# A nanobody against the ArsD repressor

## The starting interface

The starting design is a 118-residue nanobody that sits against a largely helical patch of ArsD, the arsenical resistance operon trans-acting repressor of Marinococcus luteus. All structures and effects of sequence changes described here are inferred by computation, and none is measured.

Target sequence: MTKVRIYDPAMCCDTGVCGPGTDPELVRIAAAVERLQQQGYDIERYNLSNQPEQFAAAKDVTERITTDGIEALPIVLKDGAIVLTAGYPDVEQLADWFDAKAEELQPERNVPTVELSFNTRYSK

Starting nanobody: QVQLVQSGGGLVQAGGSLRLSCAASVRDFSNLLIGWYRQAPGKQRELVADIYRGSPPHYADSGKGRFTISRDNAKNTVYLQMNRLKPEDTAVYYCHAINFSRRFDTAWGQGTQVTVSS

Folding the sequences together gives this model.
Amino acid sequence: MTKVRIYDPAMCCDTGVCGPGTDPELVRIAAAVERLQQQGYDIERYNLSNQPEQFAAAKDVTERITTDGIEALPIVLKDGAIVLTAGYPDVEQLADWFDAKAEELQPERNVPTVELSFNTRYSK
Amino acid sequence: QVQLVQSGGGLVQAGGSLRLSCAASVRDFSNLLIGWYRQAPGKQRELVADIYRGSPPHYADSGKGRFTISRDNAKNTVYLQMNRLKPEDTAVYYCHAINFSRRFDTAWGQGTQVTVSS
């Protein structure tokens, strides 16, 4: 069973989604992780400010921070191996890792948003 | 900034014991992930053991069962008790800390030689 652990930098809250003007990438990763967790997939996030014990237990993470500095965060572990530093996986990567459907990792479809604007934000 | 001052170490015969100490100069000792790395000649530095607050200590396989790490919060000090020492434990031992405070930083101690004779 695929296991993913995301080690977040220190942020104003657990997801970094703290109000208006939040980085769209942080909104996207928060929604994707929540959807995967709701479907029973083994994915978790740890915030350096709120869960330092989880960082202390992850020796590959603490060693990378020691070598490269705090700018190495976020650090993503897949099955115990670092697969990303200084960035988050996109929805396609997450879907591939978990054998999940990418459309199921998006925000719920009953949210009143224009679907075209959602699907074209990346390429514009 | 965290500053780390080490003591202990030295020459011991195989089967013997040593205790290493690392005193930290820091305002909030409880936010330190602190422990030891070691480096033998011609080898890369490797983690030996570390400890964070009330979490279970972590031990590398090389010292598991023989080494015990502990902390004294009143003295801002961490101890590594090394028992049943082997010649392959010969190395310079470095105290290391990661401070999880808002300013986040790391620090290394000055190093102490441990030599285990056969």

Numbering runs sequentially along each chain, without an antibody numbering scheme. From the binding loop CDR1, Leu33 rests on target Ala56 and Thr62. In CDR2, Asp50 and Arg53 form salt bridges with target Lys59 and Glu53, while Tyr52 covers target Pro52, Glu53 and Ala56. His58 and framework Leu47 also meet that lysine. CDR3 contributes His96, Ile98, Phe100 and Phe104, which spread over target residues from Leu48 to Ile70.

Each variant carries one or two swaps in the nanobody and is compared with the baseline, the best design up to that point.

## Contacts along the helical face

The first variant is Leu33→Phe/Asp50→Val. Leu33 lies against target Ala56 and Thr62, and Asp50 pairs with target Lys59. Together the swaps are predicted to impair binding severely, and the model cannot place the nanobody reliably. Valine cannot balance the lysine's charge, and phenylalanine may crowd the helix, but their effects cannot be separated.

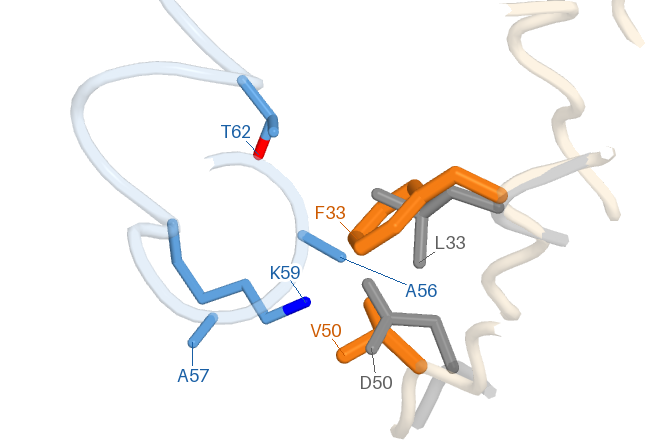
Leu33→Phe/Asp50→Val is laid onto the earlier pose near target Ala56, Ala57, Lys59 and Thr62, with old side chains gray, new ones orange and target residues blue. In every panel, a dashed line is a polar contact in that particular model; the text follows the consensus of the predictions, so the two can differ.

Phe104→Gly removes a ring that contacts target Leu48, Ile65 and Ile70. This swap is predicted to stabilize the complex greatly, and it enters the baseline. Gly104 only grazes Leu48 and Ile70, but binder Tyr37 now lies against target Thr66 and hydrogen-bonds to it, and binder Ile98 reaches target Ile65. The ring may have held the surfaces apart, or glycine may let the loop bend more comfortably.

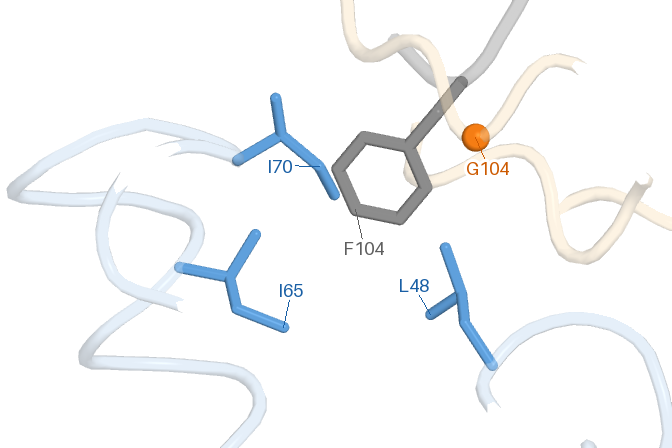
Phe104→Gly is shown beside target Leu48, Ile65 and Ile70.

His96→Arg/Phe100→Asp replaces a histidine resting on target Thr66 and a ring that covers target Leu48, Pro52, Phe55 and Ala56. By the model, this variant is far less likely to bind, and its position is uncertain. Burying aspartate in a nonpolar patch would cost it favorable contact with water, though the long arginine could also interfere.

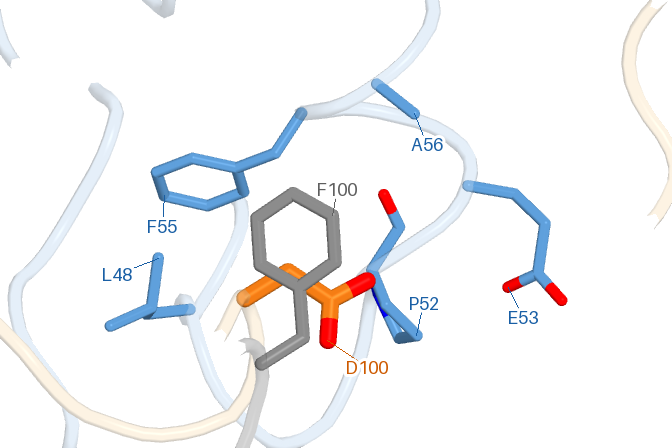
Phe100→Asp is overlaid on the earlier pose with target Leu48, Pro52, Glu53, Phe55 and Ala56.

## The CDR3 loop

In His96→Met/Arg102→Tyr, the histidine's contact with target Thr66 is again replaced, along with an arginine that hydrogen-bonds to the backbone of target Met11 and touches Cys12. The pair is expected to hurt. The nanobody adopts a different pose, with Met96 against target Pro52 and Tyr102 just brushing Ala56. Because the whole arrangement moves, the loss is hard to assign to either side chain.

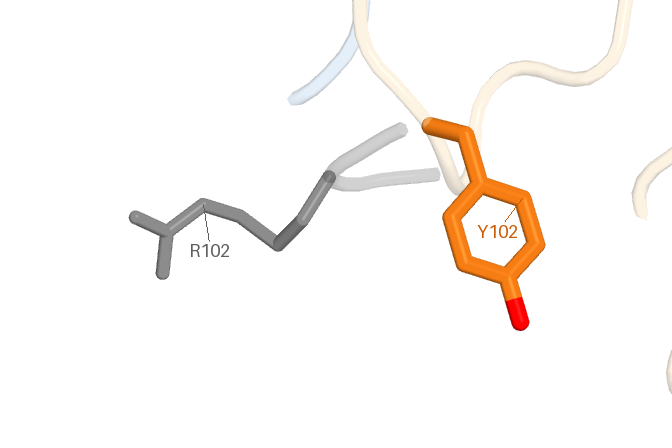
Arg102→Tyr is shown with the old binder laid onto the new pose and no target residue near enough to draw.

Arg103→Gly trims a side chain that has no steady contact with the target. The predicted result is a strongly destabilized complex with no dependable pose. Lost contacts do not explain this. A second glycine beside Gly104 might leave the loop too flexible in this particular design.

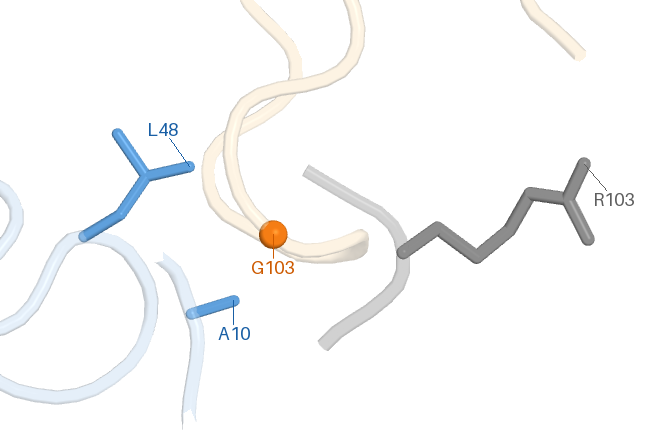
Arg103→Gly is placed on the earlier pose near target Ala10 and Leu48.

Ile98→Leu/Phe100→Trp changes the isoleucine on target Thr62 and Ile65 and enlarges the ring over target Leu48, Pro52, Phe55 and Ala56. The variant is expected to hurt considerably, and the model settles on no clear arrangement. Both replacements are hydrophobic, which suggests that shape matters here as well as nonpolar character.

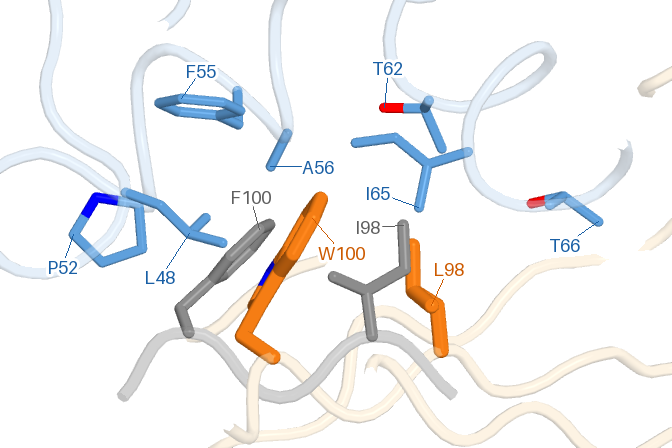
Ile98→Leu/Phe100→Trp is shown with target Leu48, Pro52, Phe55, Ala56, Thr62, Ile65 and Thr66.

Phe100→Tyr/Thr106→Ser adds a hydroxyl to that same ring and removes a methyl group from a threonine that skims target Ile65 and Ile70. Small as these changes are, they are predicted to impair binding sharply, leaving the pose unresolved. The hydroxyl may lack room or a hydrogen-bond partner, although a contribution from Ser106 cannot be excluded.

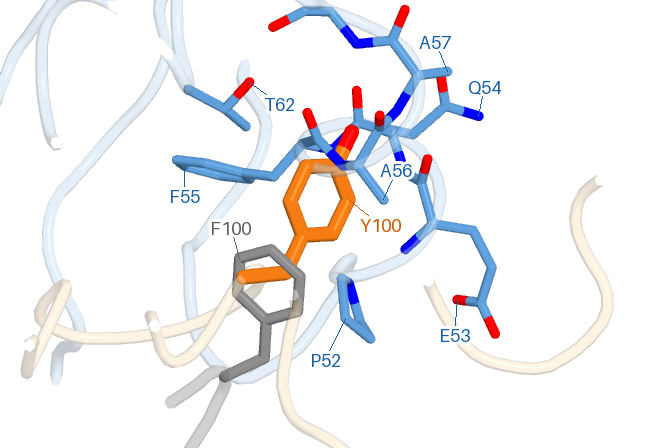
Phe100→Tyr is laid onto the earlier pose beside target Pro52 through Ala58 and Thr62.

Asn99→Arg/Arg102→Lys alters an asparagine in faint contact with target Leu48 and the arginine at target Met11 and Cys12. Predicted binding is essentially unchanged, so the baseline stays. Arg99 touches Leu48 just as faintly, while Lys102 gives up the backbone hydrogen bond and lies loosely by target Ala10, Met11, Cys12 and Ser49. Both positions appear to be peripheral.

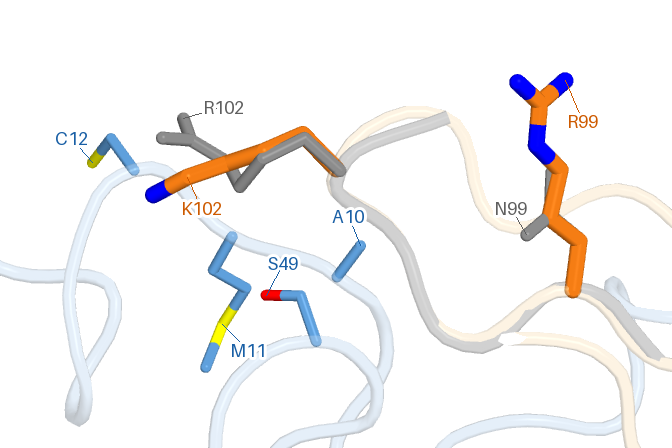
Asn99→Arg/Arg102→Lys is shown near target Ala10, Met11, Cys12 and Ser49.

Arg102→His changes only the residue that hydrogen-bonds to target Met11 and touches Cys12. By the model, this variant is about as likely to bind as the baseline, and it is not carried forward. His102 has no lasting target contact, so the arginine's interactions probably add little. An exposed hydrogen bond often merely replaces one made with water.

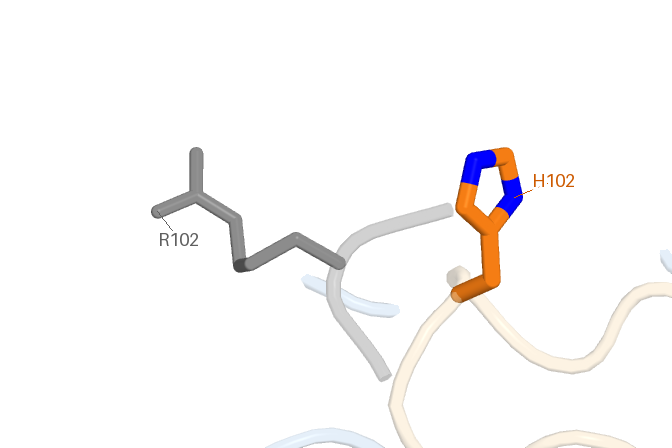
Arg102→His is shown with the old binder laid onto the new pose, where no target residue is close enough to appear.

## CDR2 and the neighboring loops

His58→Tyr/Arg103→Gly replaces a histidine lying against target Lys59 and revisits the arginine with no steady partner. The combination is predicted to improve binding, and both swaps join the baseline. Tyr58 keeps the lysine contact, and Gly103 lightly touches target Ala10, Leu48 and Ile70. Binder Tyr37 loses its hydrogen bond to target Thr66, and binder Ile98 leaves target Ile65.

Since Arg103→Gly alone is predicted to be very damaging, tyrosine makes the difference when Gly103 is present. Its larger ring may cover the lysine's hydrocarbon stem better. Whether glycine adds anything alongside Tyr58 remains unknown.

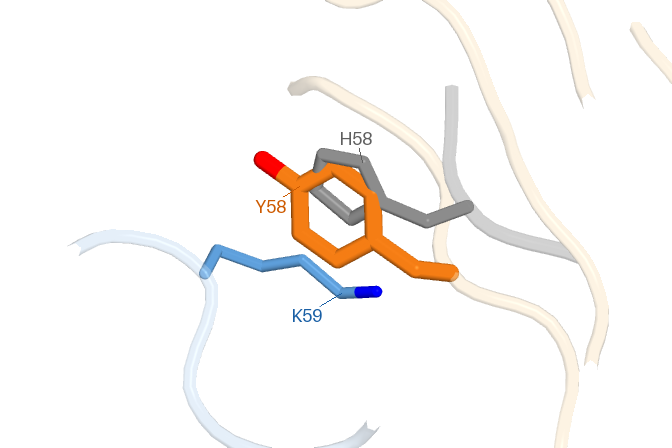
His58→Tyr is shown next to target Lys59.

Phe100→Glu, on its own, puts a charge in place of the ring on target Leu48, Pro52, Phe55 and Ala56. The complex is predicted to be greatly destabilized, with no reliable placement of the nanobody. Here the loss belongs to position 100, probably because glutamate both gives up the ring's nonpolar surface and brings a carboxylate into a hydrophobic site.

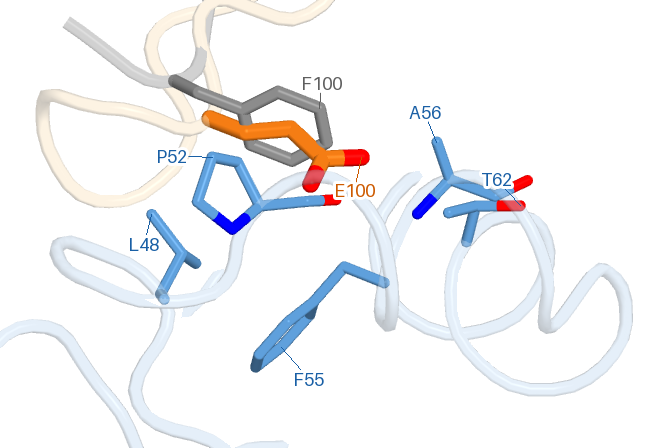
Phe100→Glu is overlaid on the earlier pose with target Leu48, Pro52, Phe55, Ala56 and Thr62.

Leu33→Ile/Gly103→Tyr reshapes the residue on target Ala56 and Thr62 and adds a ring where glycine skirts target Ala10, Leu48 and Ile70. These swaps are expected to hurt a great deal. Ile33 keeps Ala56 but loses Thr62, and Tyr103 finds no steady partner. Isoleucine's branching may shorten its reach, or tyrosine may disturb the loop. The hydrogen bond from binder Tyr37 to target Thr66 returns, as does the contact of binder Ile98 with target Ile65, so those interactions alone do not ensure a favorable prediction.

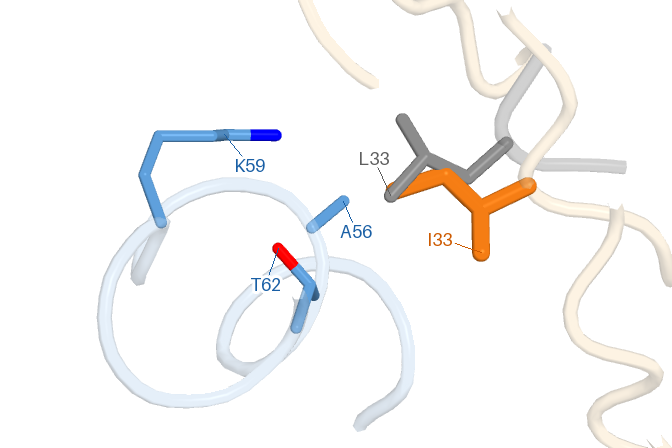
Leu33→Ile is shown with target Ala56, Lys59 and Thr62.

Asn31→Tyr/Tyr58→Arg changes a CDR1 residue at the edge of target Pro52 and the ring on target Lys59. The model makes this variant much less likely to bind. Tyr31 has no consistent contact, whereas Arg58 touches Lys59 and hydrogen-bonds to target Thr62 and the Ala56 backbone. Binder Tyr37 and Ile98 regain the same interactions as in the preceding variant.

However, binder Asp50 loses its salt bridge, Leu33 leaves target Ala56, and Tyr52 leaves target Pro52. A positive arginine beside the target lysine may disrupt more than its hydrogen bonds repay, though Tyr31 could share responsibility.

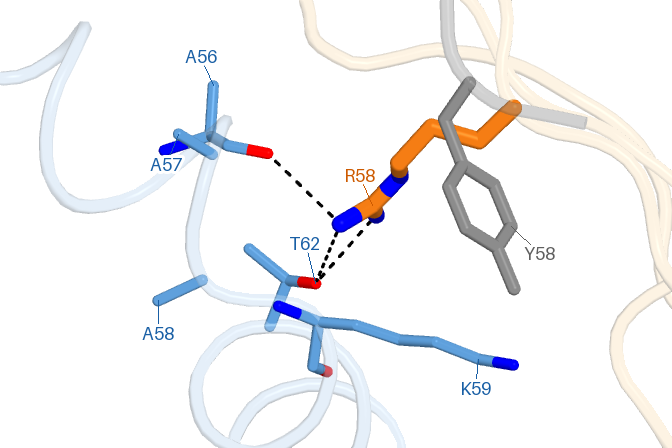
Tyr58→Arg is shown beside target Ala56, Ala57, Ala58, Lys59 and Thr62.

Asp50→Ala/Ile98→Val shortens both the salt-bridge partner of target Lys59 and the side chain on target Thr62. A large drop in binding is predicted, and the pose becomes uncertain. Alanine leaves the lysine without its countercharge, and valine may leave a gap at the threonine.

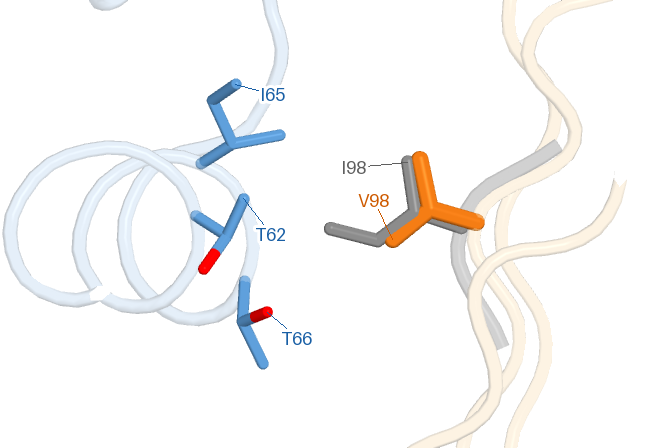
Ile98→Val is placed on the earlier pose near target Thr62, Ile65 and Thr66.

Asp50→Leu/Ile98→Tyr puts bulkier residues at those same contacts with target Lys59 and Thr62. This pair is also predicted to destabilize the complex heavily, and no convincing arrangement emerges. Leucine offers nonpolar surface but no charge, while tyrosine may be too large for its site. Either could account for the result.

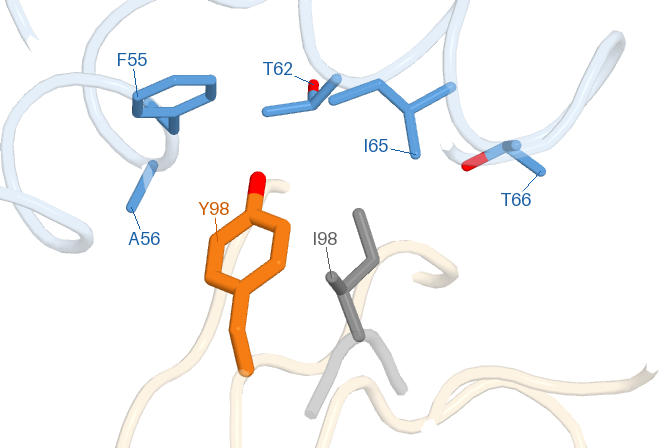
Ile98→Tyr is shown with target Phe55, Ala56, Thr62, Ile65 and Thr66.

Tyr58→His/Ser101→Ala restores the original histidine at target Lys59 and changes a serine with no regular target contact. The variant is expected to hurt substantially, and the model cannot position it with confidence. Apart from Ala101, it matches the earlier Arg103→Gly variant, which supports the inference that the Gly103 design depends on Tyr58.

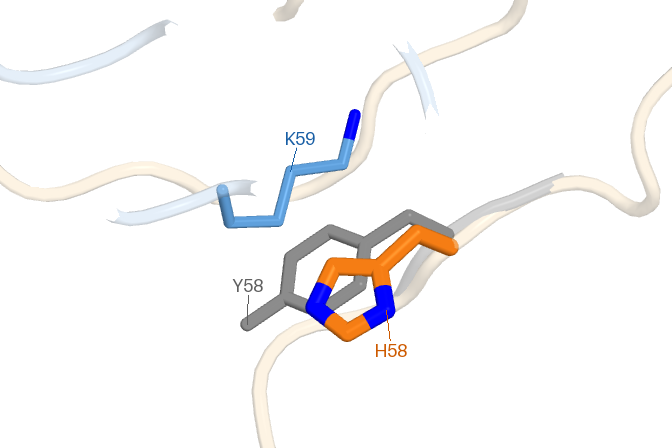
Tyr58→His is laid onto the earlier pose beside target Lys59.

Tyr58→Arg/Ile98→Val replaces the ring on target Lys59 and shortens the contact with target Thr62. Binding is predicted to be badly impaired, again without a well-defined pose. Charge repulsion and looser packing are both plausible causes, but neither swap is tested alone.

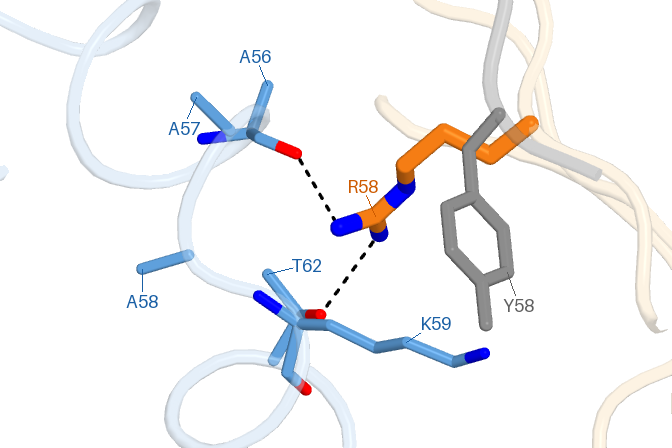
Tyr58→Arg is shown among target Ala56, Ala57, Ala58, Lys59 and Thr62.

## The assembled interface

The best design carries His58→Tyr/Arg103→Gly/Phe104→Gly. By the model, it is far more likely to bind than the starting nanobody, and its interface is predicted with confidence.

Final nanobody: QVQLVQSGGGLVQAGGSLRLSCAASVRDFSNLLIGWYRQAPGKQRELVADIYRGSPPYYADSGKGRFTISRDNAKNTVYLQMNRLKPEDTAVYYCHAINFSRGGDTAWGQGTQVTVSS

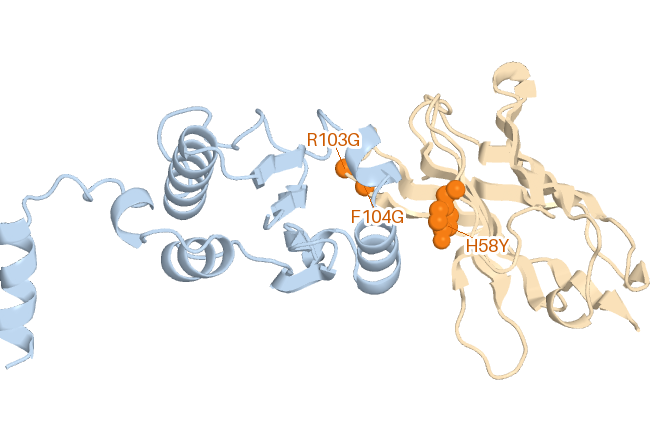
The whole final complex is shown with the target pale blue, the binder pale orange and the side chains that differ from the start as orange spheres.

The predictions favor phenylalanine at binder position 100, covering target Leu48, Pro52, Phe55 and Ala56, with binder Tyr52 alongside. Around target Lys59, they favor an acidic Asp50 and an aromatic Tyr58, with framework Leu47 reaching both the lysine and target Glu63. Medium-sized aliphatic residues, binder Leu33 and Ile98, meet target Thr62. Binder His96 hydrogen-bonds to target Thr66, and framework Trp108 rests on the same threonine. The evidence for keeping positions 33, 50, 96 and 98 comes only from paired swaps.

In CDR3, the predictions favor glycine over phenylalanine at 104, accept glycine at 103 in the company of Tyr58, and tolerate lysine or histidine at 102. They argue most directly against a negative charge at 100. More tentatively, they discourage enlarging that ring, removing the acid that faces target Lys59, or placing arginine beside that lysine.